Fitting a minibinder to dynein light chain roadblock

The site on dynein light chain roadblock from Cunninghamellaceae posed a problem of mixed chemistry. Nonpolar side chains from a helix and several strands offered a surface to bury, while arginines and acidic loops around it needed polar partners or access to water. A 94-residue minibinder approached it with two helices. All structures here were computed, and the effect of each mutation was inferred from those models rather than measured.

Target sequence: MVSVSVEIEETIKRISGRKGVKGVIIMNHSGQTIRTTMEPERTKEYALQYSPLVKQSQSTVSALDEENDLTFLRIRTKKHEVMIAPNEEYVLLVIQNPAETVQS

Starting binder sequence: DKMILKVSDNARVEVEVENGEVVARLKKRKGGGEFKTIAVAKVPAKKENLLKLHEALIELALAVADEEGLSLADVLELGAEFFKKIYKRIFKNQ

This is the structural model for those sequences.
Amino acid sequence: MVSVSVEIEETIKRISGRKGVKGVIIMNHSGQTIRTTMEPERTKEYALQYSPLVKQSQSTVSALDEENDLTFLRIRTKKHEVMIAPNEEYVLLVIQNPAETVQS
Amino acid sequence: DKMILKVSDNARVEVEVENGEVVARLKKRKGGGEFKTIAVAKVPAKKENLLKLHEALIELALAVADEEGLSLADVLELGAEFFKKIYKRIFKNQ
Repeated sequence: MVSVSVEIEETIKRISGRKGVKGVIIMNHSGQTIRTTMEPERTKEYALQYSPLVKQSQSTVSALDEENDLTFLRIRTKKHEVMIAPNEEYVLLVIQNPAETVQS
Repeated sequence: DKMILKVSDNARVEVEVENGEVVARLKKRKGGGEFKTIAVAKVPAKKENLLKLHEALIELALAVADEEGLSLADVLELGAEFFKKIYKRIFKNQ
């Protein structure tokens, strides 16, 4: 655990404090966790399932246009929404209950 | 030399690299007036600080989210877009 995680922890806490946020995960492209706000078991489950989905989504985008690049992926399900921001170094994944989309 | 990253018609982030640091300035305006700086984030322009840079961009977007009517998804998408543009400028010699 390096000093960078302390500052990341503050932003992760602020994201987690927004209505309906159920979790925040930062992982590498192999699905290894860098940071998480969720229990270890749940984090492993999400990383296992979403890491290959992100890779496939990136491949799909590039297969249709070699000069294009996936920037953001949003998956809405019956129970929650998963927002995924992959980049060259890692993947940021946020889980939010859509009942919290109305905020004032 | 300065990057302009749009949040809305009346809010944007202006980014420069100064003395080895990424300097991101959140700016707002009213009704077509001049943009004024309301927040500044500075992060060293090194790969070990990339998560901190991404964090800072999210923080700047969060700072105007309620006023600009942005959902968390909008904030995260803007942060991702801004990060990729800055990463390309700094590390891919755009």

Each candidate was made from the template, meaning the best design up to that point, and compared with it. The starting binder was the first template.

The candidate L76V was predicted to be affinity-lowering. Leu76, on the binder's second helix, rested against the target's Phe72, Met83 and Val94, and valine reached the same residues. Shifts elsewhere were mixed, including a new salt bridge from binder Glu55 to target Arg35. Valine is shorter than leucine and less suited to a helix, so it may have filled the space less well despite keeping the same neighbours. The template kept Leu76.

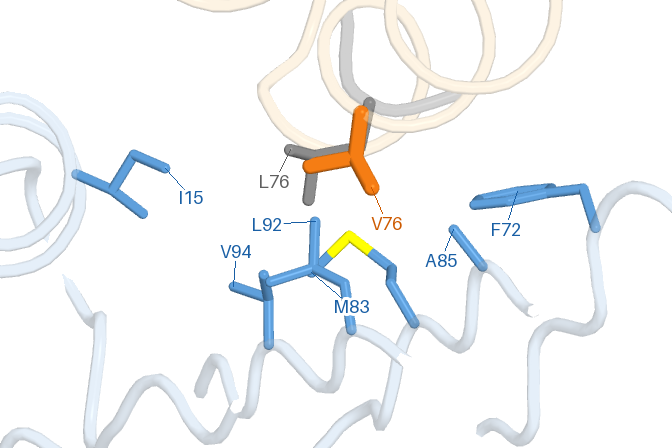
L76V near target Phe72, Met83 and Val94, with the old side chain in gray, the new one in orange and target residues in blue. Only one of the repeated predictions is pictured each time, with dashes for its possible hydrogen bonds; the description keeps to bonds found in a majority of the models.

With E59W/L76T, the modelled grip on the target loosened sharply. Glu59, on the binder's first helix, had made a hydrogen bond to target Thr11 and a salt bridge to Arg14. Tryptophan lay against target Val4 and Arg14 but supplied neither polar interaction. Meanwhile the small, polar Thr76 retained only target Phe72, giving up Met83 and Val94. Either mutation could have been costly, and both were discarded.

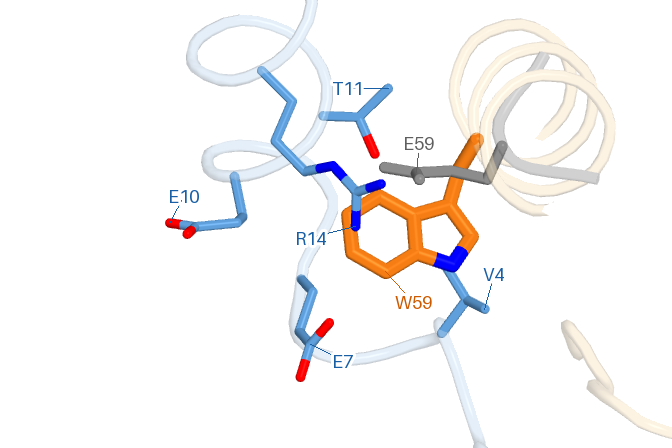
E59W beside target Val4, Thr11 and Arg14.

A73W was flagged for a steep fall in predicted affinity. Ala73, on the binder's second helix, touched target Met83, and tryptophan added Arg74 to that. The extra contact did not explain the loss, although a large, rigid ring may have been hard to accommodate where the helix met the target's strands. Alanine stayed.

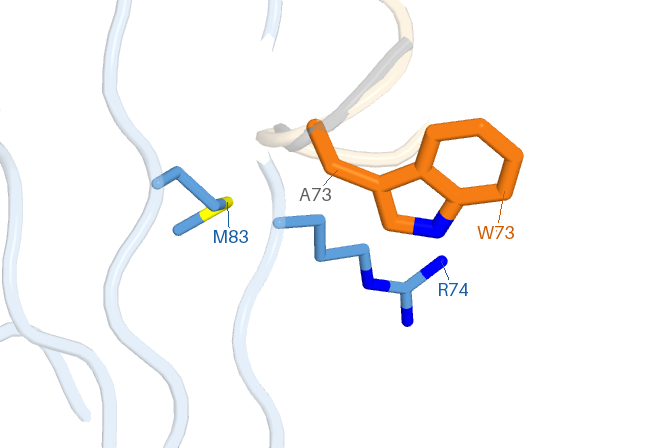
A73W with target Arg74 and Met83.

Computed affinity following E77V turned out lower. Both glutamate and valine at this second-helix position leaned on target Phe72. Nearby, target Met83 exchanged contact with binder Ala73 for contact with Leu72, suggesting a small shift in the helix. Valine branches close to the backbone, which helices tend to disfavor, and that may have been the difficulty. The mutation was dropped.

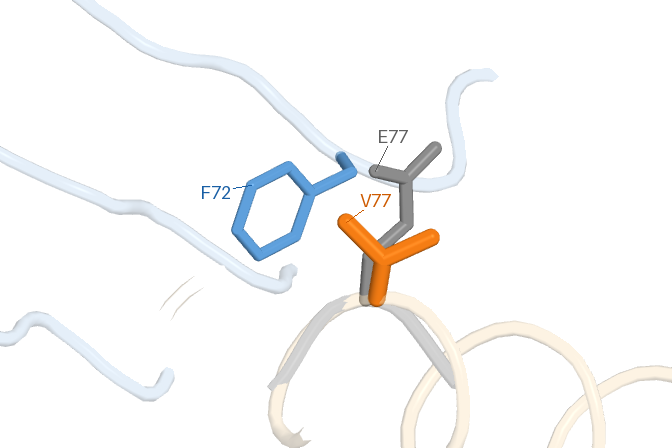
E77V next to target Phe72.

Relative to the template, F83P/K92A was predicted to be strongly detrimental to binding. Binder Phe83 had rested on target Asn87, whereas proline found no lasting partner, and the salt bridge to target Asp69 passed from binder Lys84 to Lys88. Position 92, in a binder loop, had no consistent contact before or after. Proline lacks the backbone hydrogen that a helix relies on, making it the likelier cause, though it was not tested alone. Neither mutation was kept.

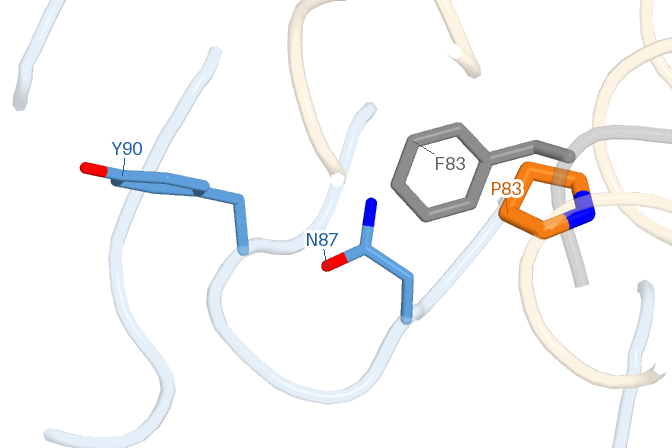
F83P near target Asn87 and Tyr90.

The candidate K47I/K92R was classed as lowering the expected affinity. Both positions lay in binder loops. Lys47 had only grazed target Glu89, isoleucine lost even that, and Arg92 was no more engaged than the lysine it replaced. Removing a positive charge near an acidic target loop might have mattered, but these sparse contacts offered no firm explanation. Both lysines remained.

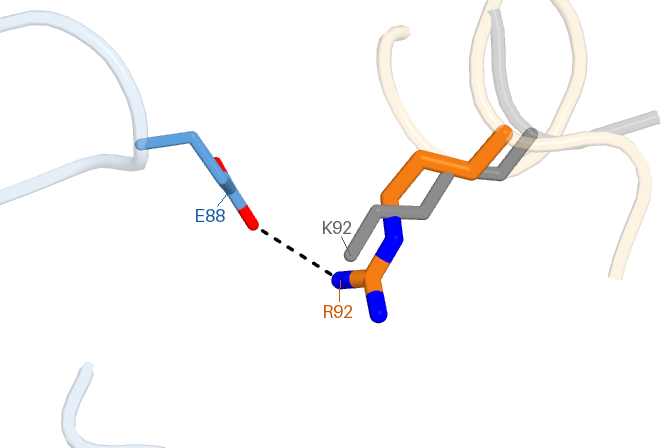
K92R in the vicinity of target Glu88.

L72W loosened the predicted hold on the target. Leu72, early in the binder's second helix, sat against target Ile15, Arg18 and Gln96. Tryptophan kept Arg18, reached Val21 and made a hydrogen bond to Gln96, but left Ile15. The binder's first helix also lost the Glu59 hydrogen bond to target Thr11 and the Asp66 salt bridge to Arg18. The larger ring seemed to gain its own contacts at the expense of others, and leucine was retained.

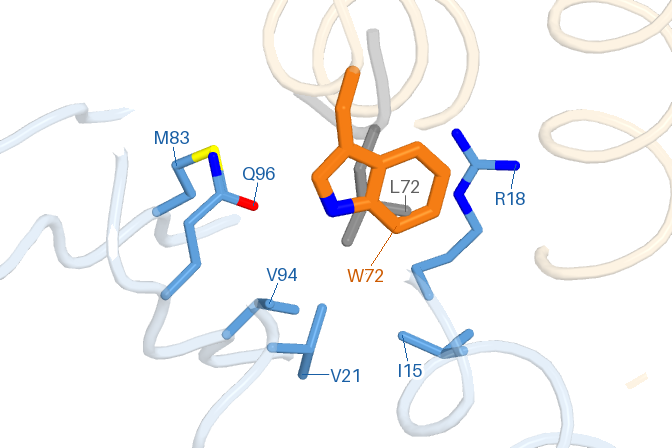
L72W among target Ile15, Arg18, Val21 and Gln96.

For E77L, the affinity prediction came back essentially flat. Leucine lay on target Phe72 as glutamate had, and binder Glu81 picked up target Thr71. Set beside E77V, this suggested that the negative charge was dispensable and that valine's shorter reach or poorer fit to a helix had been the problem. With no clear gain, the template kept Glu77.

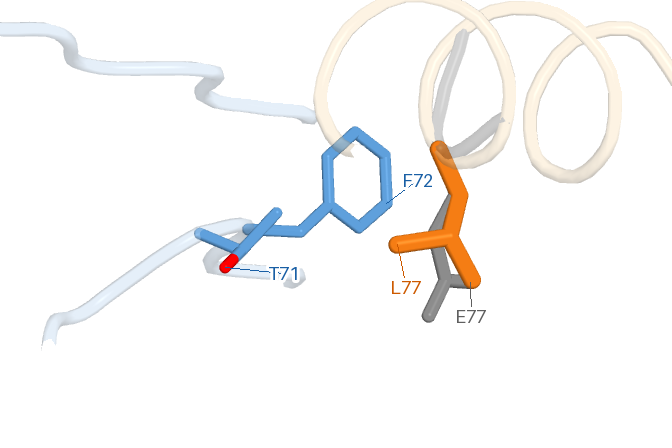
E77L alongside target Thr71 and Phe72.

Predicted affinity after A63N/K84H proved higher. Ala63, on the binder's first helix, had lacked a stable partner, while asparagine reached target Arg14 with a hydrogen bond. On the second helix, His84 gave up the lysine's salt bridge to target Asp69, stayed against Thr71 and Asn87, and formed a hydrogen bond to the backbone of Pro86. Elsewhere, binder Ile58 met target Thr11, and binder Tyr87 bonded to target Glu88. Neutral polar groups plausibly suited these edges of the site, but the credit could not be divided between the mutations. This candidate became the template.

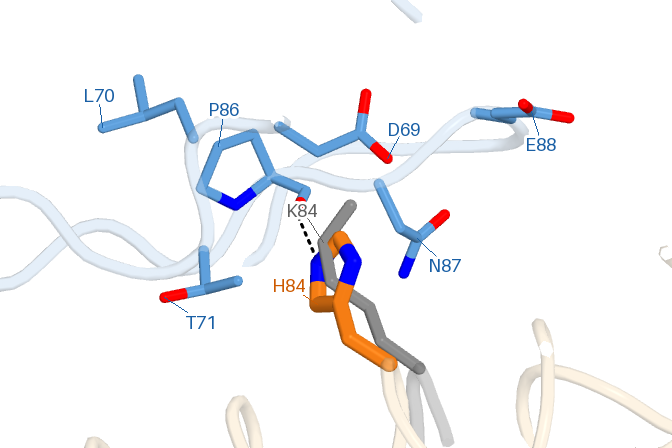
K84H with target Asp69, Thr71, Pro86 and Asn87.

Against the new template, A73L/L76F was expected to harm binding severely. Leu73 added target Phe72 to the Arg74 and Met83 that alanine now touched, and Phe76 added target Ile15 to its existing neighbours. However, binder Leu72 lost Ile15, and the polar links from binder Asn63 to target Arg14 and from Asp66 to Arg18 disappeared. Enlarging both side chains on one helix face may have crowded the interface. The pair was rejected.

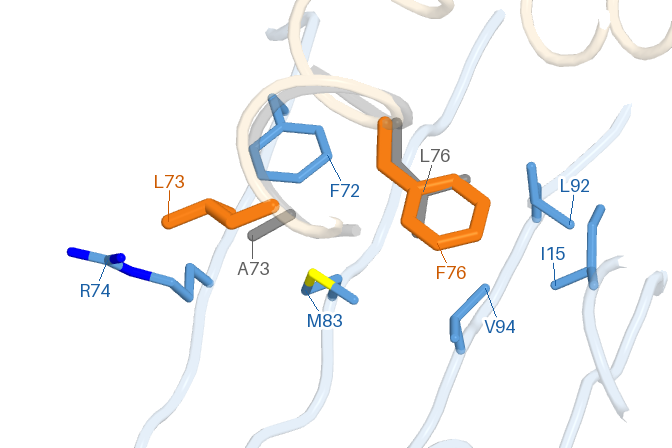
L76F and A73L among target Ile15, Phe72, Arg74, Met83 and Val94.

The single mutation E55F was predicted to enhance affinity. Glu55, on the binder's first helix, had lain against target Ile8 and Thr11, placing a charge beside largely nonpolar surface. Phenylalanine kept those neighbours and extended to Ile12, Ile26 and Leu92, spanning the target's helix and strands. Binder Val43 also gained target Val6. Burying a hydrophobic ring in place of a carboxylate, which is costly to strip of water, was a likely source of the gain. Phe55 joined Asn63 and His84 in the template.

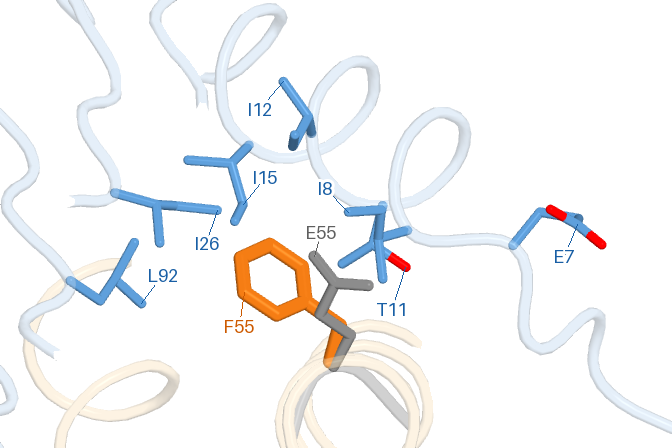
E55F with target Ile8, Thr11, Ile12, Ile26 and Leu92.

With F55M/F83H, the computed grip neither tightened nor loosened appreciably. Met55 touched only target Ile8 and Thr11, and His83 merely brushed target Asn87 and Tyr90. Binder His84 lost its bond to target Pro86, while binder Lys52 and Ala56 gained target Val6. Such compensation may have hidden a cost, or an uncharged, nonpolar residue at 55 may have mattered more than the ring itself. The template kept both phenylalanines.

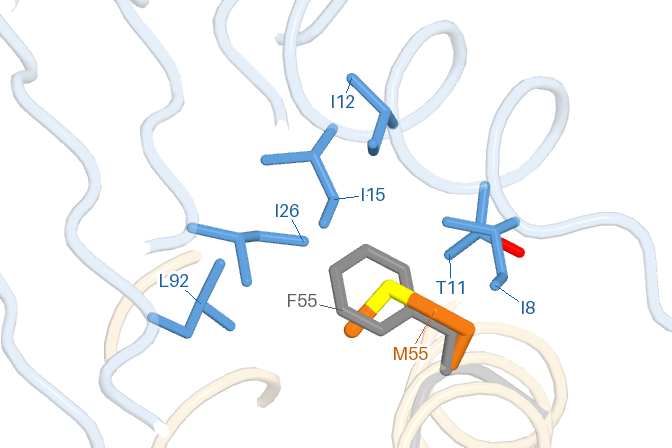
F55M near target Ile8, Thr11, Ile12, Ile26 and Leu92.

S71N registered no real movement in predicted affinity. In the loop before the binder's second helix, serine and asparagine alike made only glancing contact with target Arg18. The salt bridge from binder Asp66 to that arginine vanished, suggesting that it was not essential by itself. Serine stayed.

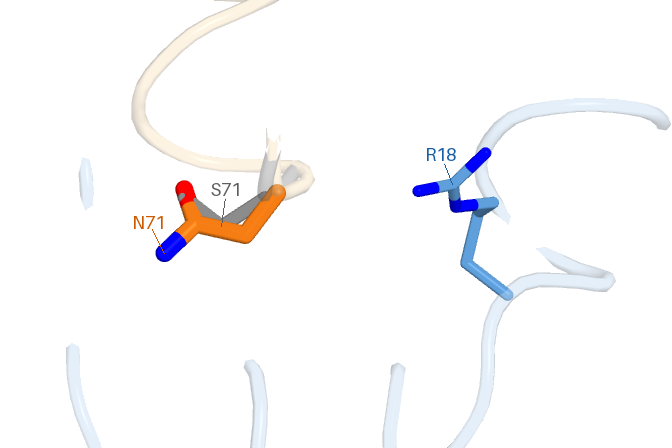
S71N beside target Arg18.

Modelled affinity following L76K/A80I came out far lower. Lys76 left target Phe72 and made a hydrogen bond to Gln96, but carried a charge alongside Met83 and Val94. One helical turn away, Ile80 pressed on target Phe72 and Ala85, which alanine had only skimmed. Among mixed changes elsewhere, binder Asn63 lost its bond to target Arg14. A charge in nonpolar surroundings and added bulk were both plausible causes, and neither mutation was carried forward.

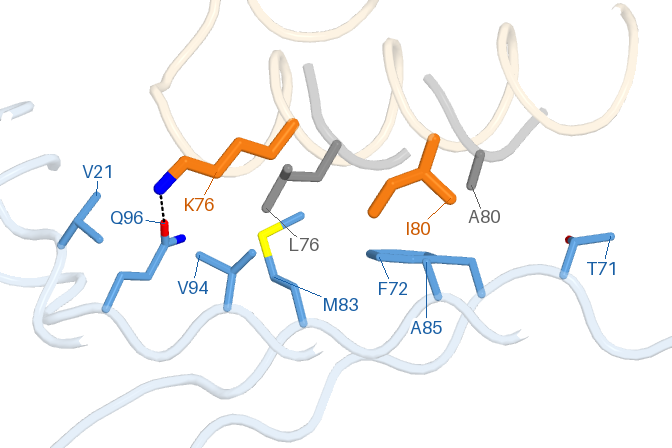
L76K and A80I among target Phe72, Met83, Ala85, Val94 and Gln96.

H54D/S71W was judged likely to be neutral for binding relative to the template. On the binder's first helix, Asp54 preserved the histidine's hydrogen bond to target Tyr90, although it no longer reached Leu92. Trp71 found Thr101 near the end of the target chain, while binder Val43 lost target Val6. Both positions appeared tolerant, unless opposing effects cancelled, and the template was left unchanged.

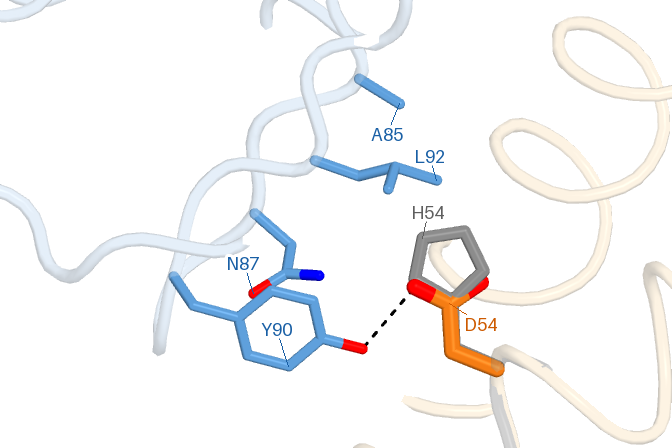
H54D next to target Tyr90 and Leu92.

The candidate A73M was rated affinity-preserving in the prediction. Methionine kept target Arg74 and Met83 and added Phe72, while binder Val43 again lost target Val6. A flexible chain could perhaps settle where tryptophan could not. Leucine had touched the same residues in a much poorer candidate, but L76F accompanied it and might have been responsible. Ala73 was retained.

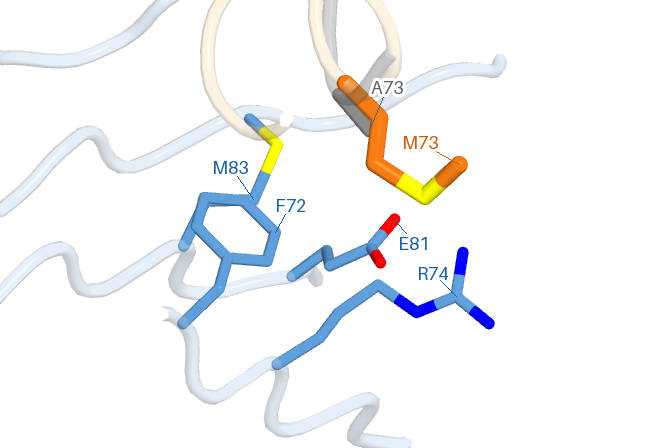
A73M with target Phe72, Arg74 and Met83.

The best design overall carried E55F/A63N/K84H and was predicted to bind far better than the starting binder.

Final binder sequence: DKMILKVSDNARVEVEVENGEVVARLKKRKGGGEFKTIAVAKVPAKKENLLKLHFALIELALNVADEEGLSLADVLELGAEFFHKIYKRIFKNQ

Its interface was modelled with confidence and included contacts beyond the mutated sites. A binder strand paired with the target's N-terminal segment through backbone hydrogen bonds from Ile38 and Val40, and binder Lys92 formed a salt bridge with target Glu88.

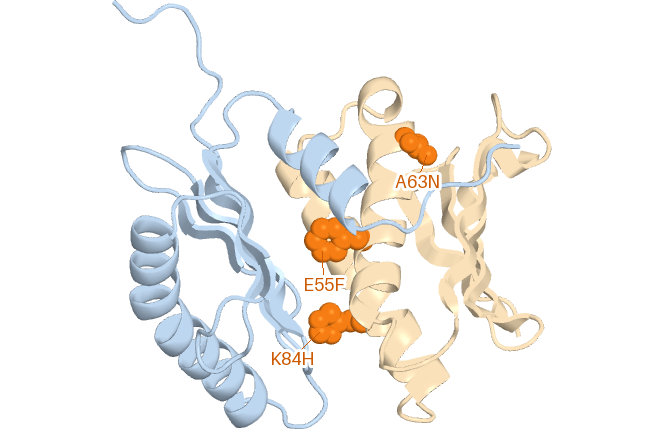
The whole final complex, with the target in pale blue, the binder in pale orange and the side chains that differ from the start as orange spheres.

Taken together, the predictions favored a closely fitted nonpolar centre. At binder position 55, they preferred phenylalanine to glutamate against target Ile8, Ile12, Ile26 and Leu92, with methionine a possible alternative. They favored leucine at 72 against target Ile15, and at 76 against target Phe72, Met83 and Val94. Every candidate that replaced Leu76 fared worse, although only valine was tried alone. Position 73 accepted alanine or methionine, and 77 glutamate or leucine.

Around that centre, the favored design offered polar partners: Glu59 for target Thr11 and Arg14, Asn63 for Arg14, His54 for Tyr90, His84 for the Pro86 backbone, and Tyr87 for Glu88 and Glu89. The benefit of Asn63 and His84 was seen only as a pair. The predictions argued against tryptophan at binder positions 72 and 73, valine at 76 and 77, and, less certainly, proline within the second helix or a charge at 76. Added bulk was favored where it covered nonpolar target surface and left the surrounding interactions intact.